The target is a bacterial YgiT-type zinc finger protein.

Target sequence: MGRGRIGEQSPHYSYMLNPHSDVRLSKCPRCGKLTHLRKFALLIHIEAWGVLALGKTCRYCSRCELIMVHQDELEAELEQSFSRIAPEVIGKAYMVLGTMEKKVWQEGLIGRGQPPAEMLKHVAEFKKVYDLEYEPGGWYPADHGPRKRG

Starting binder sequence: MSKLFKFLIHFIIFFLDFDNGNIGSYLDEEELERFERILEKLENGEELSKEEQEFYDKIMKEKDEFWSEVNKIIDRQKDYYKFKFKRK

Backbone model:
Amino acid sequence: MGRGRIGEQSPHYSYMLNPHSDVRLSKCPRCGKLTHLRKFALLIHIEAWGVLALGKTCRYCSRCELIMVHQDELEAELEQSFSRIAPEVIGKAYMVLGTMEKKVWQEGLIGRGQPPAEMLKHVAEFKKVYDLEYEPGGWYPADHGPRKRG
Amino acid sequence: MSKLFKFLIHFIIFFLDFDNGNIGSYLDEEELERFERILEKLENGEELSKEEQEFYDKIMKEKDEFWSEVNKIIDRQKDYYKFKFKRK
């Protein structure tokens, strides 16, 4: 069974965009545990164009609840998708806003989606966004200081 | 890809599954065709029927409500990052 609805609770997942093409993130840069692949529906705003809910397999650390996306993969996927749909947006800025509940995303794919503002109730914003920094000896997210739950 | 299809992408949410290339909208196929015909009429300066005008107004209201919420999300998160993608 799937997880509970994302949009019924406060931000659930944290997010990191990996700009380094030689980094695989097979281990979580925050906790060191092994990551695994999991598909998310990423809500993406593309400047001066619109909003996309993209189903994408991402690296995920369950301990940190951290979604990790490789920038080169994401941008290649966006370029491939938009080369047919709207090539004029290739090169525009984008921002990954959060995740959409997968059932709602699937309904949108087949044209049976809810009104758009209603769909946003099934979007979870990220609770924290990390920058990946590189130092000799490893990778780590940028330090934002201690954070208490809740 | 029709001009209408690109227009819908620019104003409302679009759905994509990269693995199989499926593309969707919150409007079903019949509604997309209705909206396409309406946009063509407006582009050509033609009058809309009452039913066409009501449908257009509903869609545009939903667009405005959607973007009101999306802009709030963007404002909360814009300090974290923005990235561009490039043609390969």

All structures and effects described here were computed from predicted models of the binding interface, and none was measured.

The first mutant was I12K/Y26V/K88H. The binder's I12 and Y26 had rested on the target's P116, Y26 also on P115, and K88 had made a backbone hydrogen bond to target E79. The modelled interface deteriorated. K12 reached target W49 and V51, but V26 left P115, H88 lost the hydrogen bond, and neighbors of position 12 slipped off W49 and V51, probably outweighing the gains.

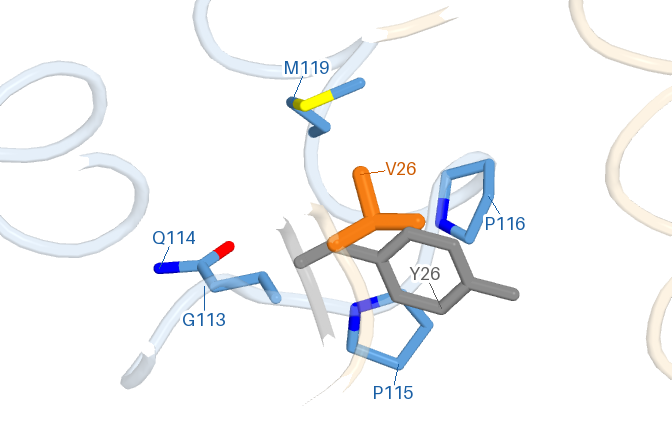
Y26V near target P115, P116 and M119, with the old side chain gray, the new one orange and target residues blue. Only one of the repeated predictions is pictured each time, with dashes for its possible hydrogen bonds; the text goes by what most predictions agree on, which may be fewer bonds.

I9E/Y26F/E69Y altered the same tyrosine, an isoleucine lying on target W49 and I85, and a glutamate grazing target L120. This was predicted to impair binding. Y69 gained target I6, but F26 held only P116 and E9 lost I85. A charge probably suited that hydrophobic patch poorly.

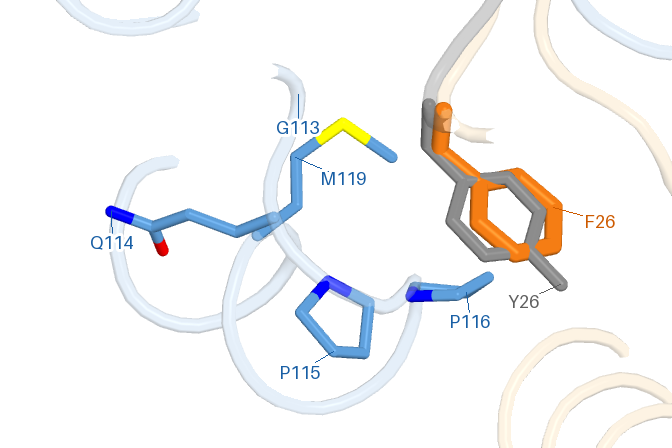
Y26F beside target P115 and P116.

In K6L/G24Y/W67L, the lysine had formed a salt bridge with target E88, the glycine had brushed G108 and L109, and the tryptophan had covered H45, G50 and V51. The model rated the mutant less likely to bind. Y24 reached target L109, but the salt bridge vanished and L67, perhaps too small, made no lasting contact.

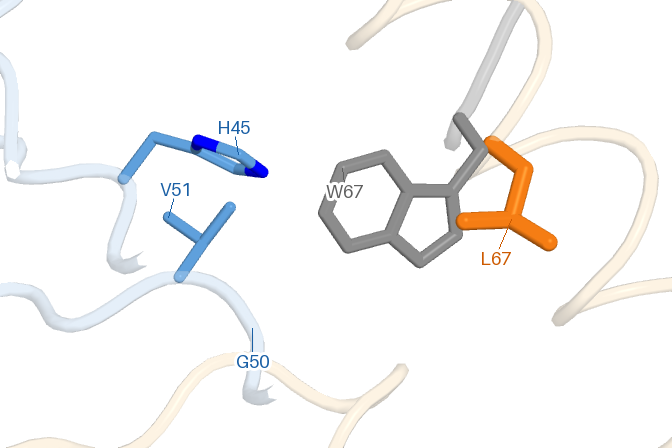
W67L with target H45, G50 and V51.

Y26D/R76Y/K88I replaced the ring on the target's prolines, an arginine paired with target E125, and the lysine bonded to target E79. Predicted binding was severely impaired. No reliable pose emerged, so the cost of a charge beside the prolines or a missing salt bridge could only be guessed.

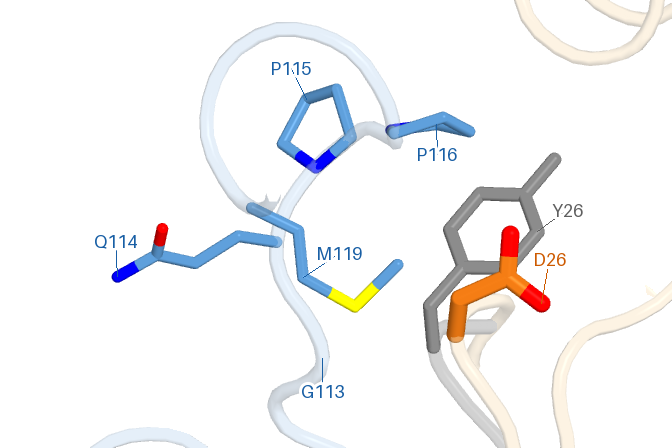
Y26D and the target stretch from G113 to P116.

Next came I73K/Q77T/F83Y. I73 had touched target L97 and E125, Q77 had hydrogen-bonded to the L97 backbone, and F83 had met target L17, Q71 and Y94. Binding was predicted to weaken. Y83 preserved its contacts and K73 paired with E125, but both K73 and T77 abandoned L97, the likelier problem.

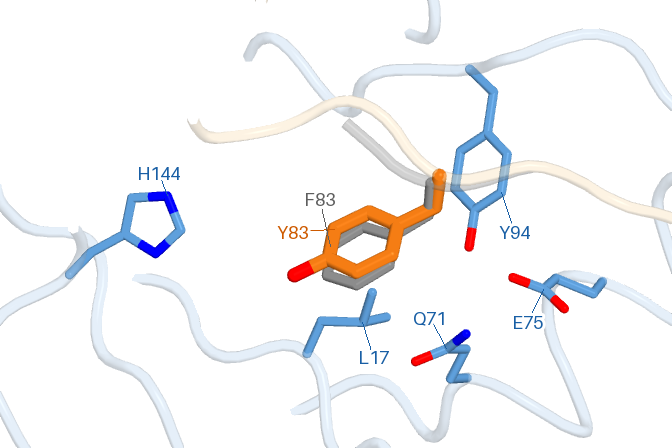
F83Y among target L17, Q71 and Y94.

F18P/F85Y changed two phenylalanines, the first against target E77 and Q80, the second in a broad, largely hydrophobic site including target I46, L78, V89 and Y94. The modelled interface improved, making this the best design so far. P18 lay on target L54 and E77, while Y85 retained only Y94. The contacts did not explain the gain, though proline may have stiffened the loop after the binder's first strand.

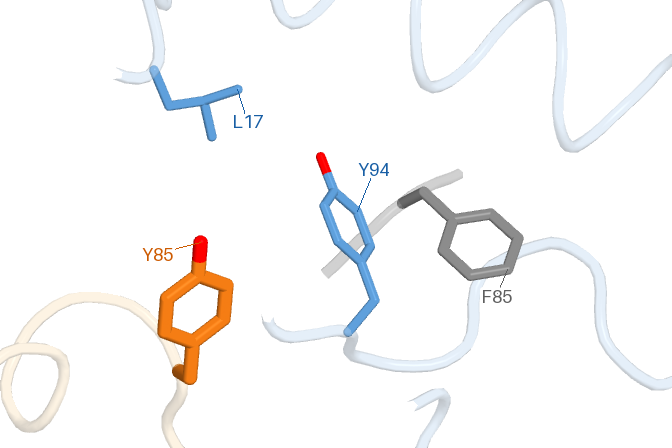
F85Y near target L17 and Y94, with the old binder overlaid on the new pose.

With both substitutions carried forward, F15Y/I73V/Q77K was tried. F15 had filled a pocket formed by target A53, M100, W105, G108, L109 and M119, while I73 and Q77 had both contacted target L97. This mutant was less likely to bind, by the model. Y15 traded M119 for G113, V73 left L97, and K77 swapped its hydrogen bond for a salt bridge with target E125. Binder F14 also lost its backbone bond to target V51, hinting at disturbed strand pairing.

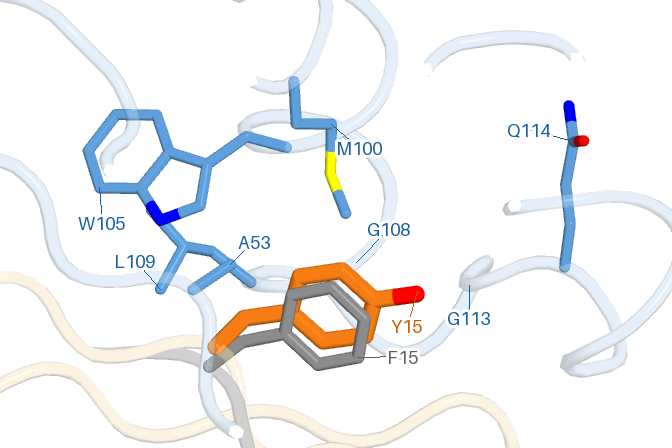
Y15 in place of F15 among target A53, M100, W105 and L109.

F11Y/G24M/W67Q revisited positions 24 and 67 and changed a phenylalanine lying on target W49 and G50. The modelled interface deteriorated. M24 touched target L109, but Y11 and Q67 only skimmed W49 and H45 respectively. Removing aromatic cover from around target G50 was a plausible cause.

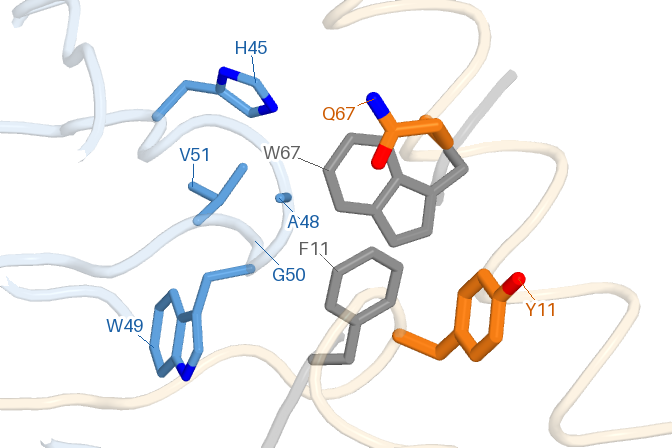
F11Y and W67Q around target H45, W49, G50 and V51.

F15K/Y81F changed the pocket phenylalanine and a tyrosine that had touched target M95 and V129 and hydrogen-bonded to the V96 backbone. The mutant was predicted to bind far more weakly. The pose shifted, with K15 lying against target L54 and S81 and F81 keeping only V129. The hydrophobic pocket probably could not accommodate a charge.

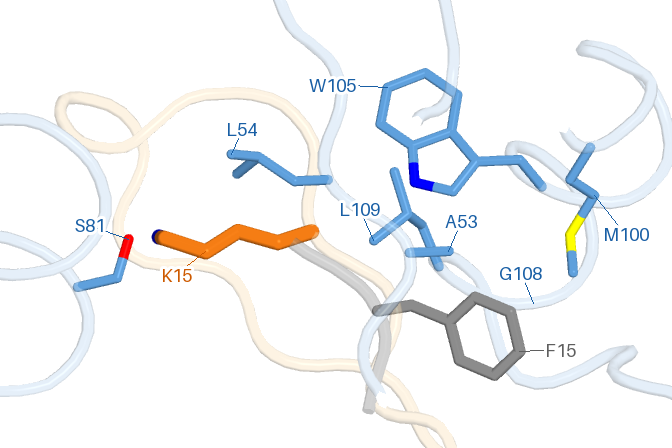
F15K with target L54, S81, M100 and W105.

In G24D/V70A/R76K, the glycine had sat near target L109, the valine had packed against V51 and L120, and the arginine had touched G4 while pairing with E125. The modelled interface deteriorated sharply. K76 kept the salt bridge but lost G4, A70 barely reached L120, and D24 only grazed target G108 to G111. Lost hydrophobic packing and a poorly partnered charge may both have contributed.

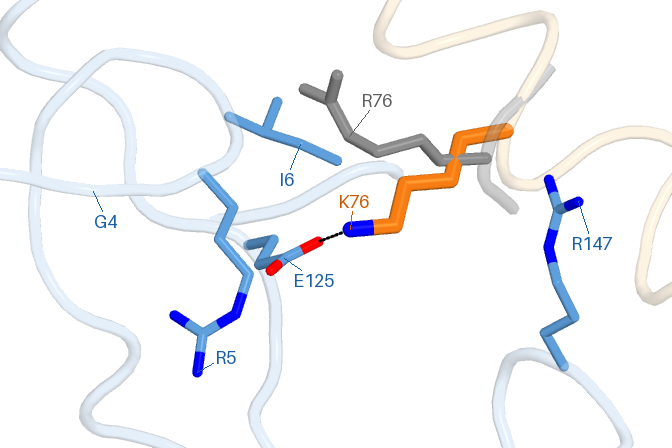
R76K near target G4 and E125.

F15V/Y26W/Q77D altered the pocket residue, the tyrosine now resting only on target P116, and the glutamine bonded to target L97. These substitutions were predicted to impair binding. W26 covered both P115 and P116, but D77 lost the hydrogen bond, and V15 seemed too short for the pocket, missing target A53, M100 and M119.

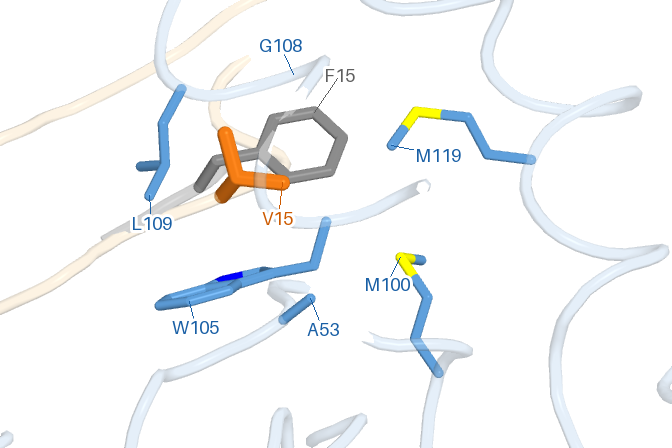
F15V among target M100, W105, L109 and M119.

F15M/D17E/Y26K again changed positions 15 and 26, along with an aspartate that paired with target K39 and touched W105 and L109. The model made binding less likely. E17 kept those contacts and M15 lost only target A53, whereas K26 had no steady partner. Leaving P116, as binder I12 and E62 also did, may have been costly.

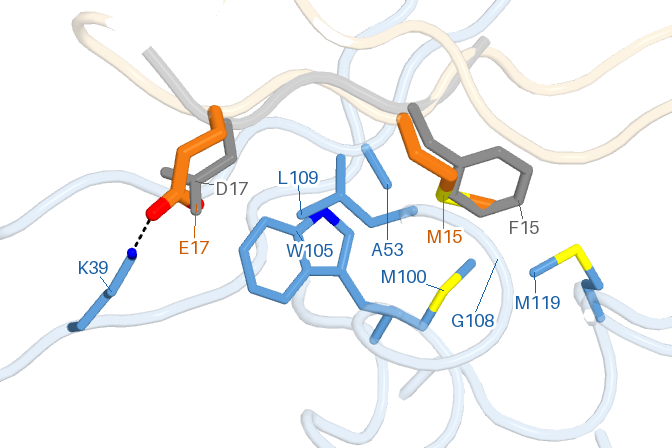
F15M and D17E with target K39, A53, W105 and L109.

In I12P/N20K/Y81D, the isoleucine had leaned on target P116, the asparagine had lacked a stable contact, and the tyrosine had engaged target M95, V96 and V129. Binding was predicted to tighten, and this became the best design so far. In a shifted pose, P12 lay on target W49 and G50 with a backbone bond to V51, and binder F11 took over P116. K20 stayed free, and D81 lay loosely near target H144 and R147. Proline may have steadied the strand's entry, since K12 had made the same bond without a predicted gain, but no substitution was isolated.

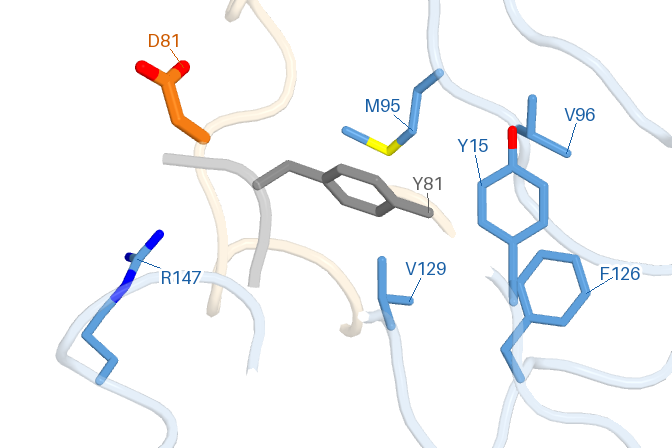
Y81D near target M95, V96, V129 and R147.

N22Y/Y26M, made on that design, replaced an asparagine grazing target L109 and the tyrosine, which again spanned P115 and P116. Weaker binding was predicted. Y22 added little, M26 kept only P116, and the pose moved, pulling binder P12 off target W49 and G50. That probably undid some of the recent gain.

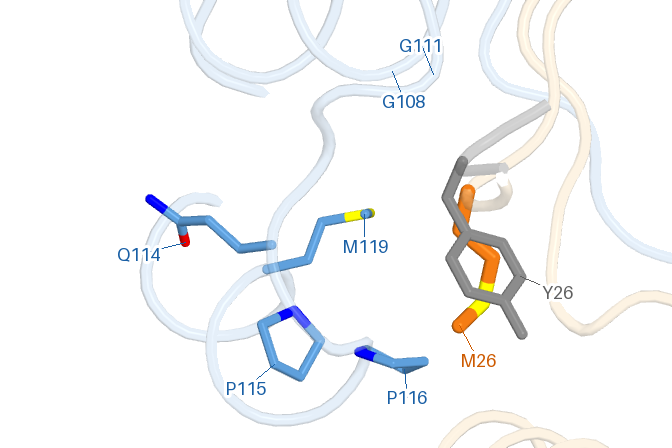
Y26M beside target P115, P116 and M119.

M1R/R87Q changed a methionine barely reaching target R84 and an arginine paired with target E75. Predicted binding was essentially unchanged, so neither substitution was kept. R1 found no partner and Q87 lost the salt bridge, while binder Y85 gained target A93 and M95. The bridge was apparently dispensable or compensated for.

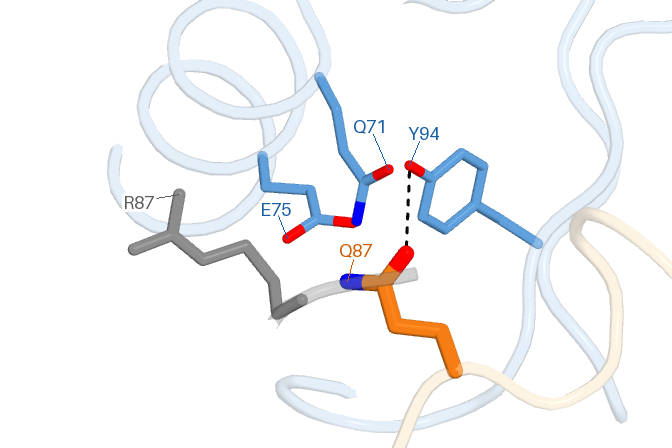
R87Q near target Q71, E75 and Y94, with the old binder overlaid on the new pose.

F5Y/I13Y/W67Y put tyrosines at positions that had touched target I85, V51, and the H45/G50/V51 patch, respectively. The modelled interface improved greatly, giving a new best design so far. Y5 stayed on I85, Y13 spanned V51 and P116, and Y67 gave up H45 but hydrogen-bonded to the V51 backbone while still covering G50 and V51. Unlike leucine or glutamine at 67, tyrosine offered a ring as well as a hydrogen-bonding group, though the credit could not be divided among these substitutions.

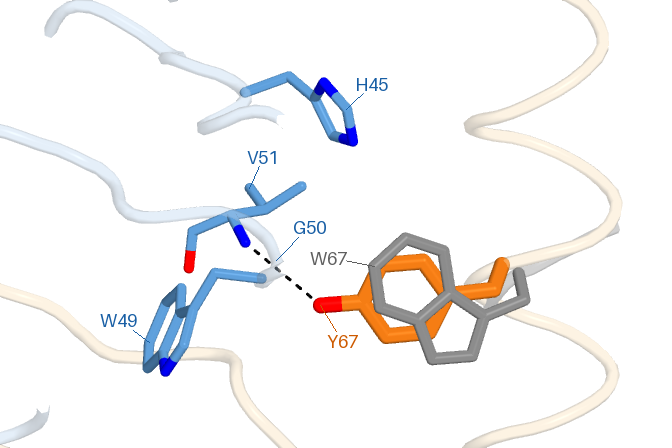
W67Y with target H45, W49, G50 and V51.

I73N/I74F followed on that background, where I73 had touched target I6 and L97, and I74 target H45. It was predicted to impair binding. F74 additionally reached M95 and L97, but N73 left L97, the pose shifted, and binder Q77 lost its bond to the L97 backbone. The larger ring may have displaced its neighbors.

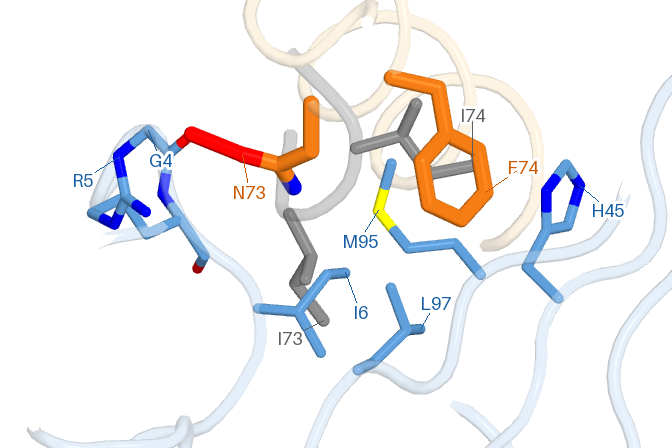
I73N and I74F near target I6, H45, M95 and L97.

The best design overall was therefore the F5Y/I13Y/W67Y mutant, which also carried F18P/F85Y and I12P/N20K/Y81D. It had a confidently modelled interface and was predicted to bind far more tightly than the start.

Final sequence: MSKLYKFLIHFPYFFLDPDKGNIGSYLDEEELERFERILEKLENGEELSKEEQEFYDKIMKEKDEFYSEVNKIIDRQKDYDKFKYKRK

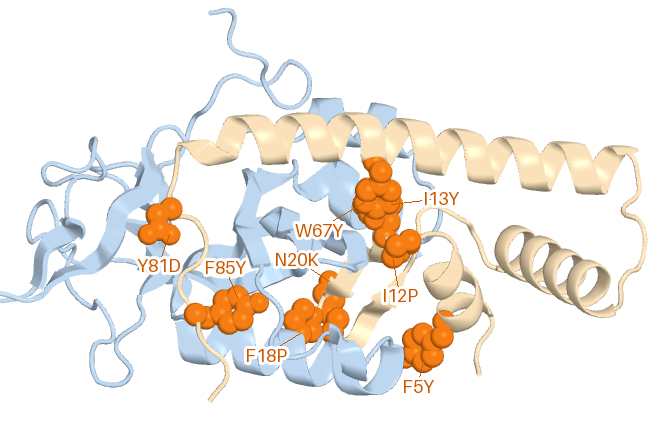
The final complex, with the target pale blue, the binder pale orange and side chains that differ from the start as orange spheres.

The predictions favored a binder strand paired with the target backbone from V51 to G55, flanked by prolines at binder positions 12 and 18. On that strand, they favored F14 against target W49, L52 and I85, phenylalanine at 15 in the W105 pocket, and an acid at 17 facing target K39. Binder tyrosines 13, 26 and 67 suited the surface around target V51 and P116. Along the binder's third helix, the preferred set was hydrophobic V70 and I73 on target V51 and L97, R76 paired with target E125, and Q77 bonded to the L97 backbone. In the tail, D81 ended up paired with target R147.

The models argued against charged or small residues at binder position 15, nonaromatic ones at 67, and replacing Y26, V70, I73, R76 or Q77. Bulk or charge at 24 never helped, and new salt bridges did not rescue mutants that lost packing or backbone bonds. Because substitutions always came in groups, each preference remained an inference.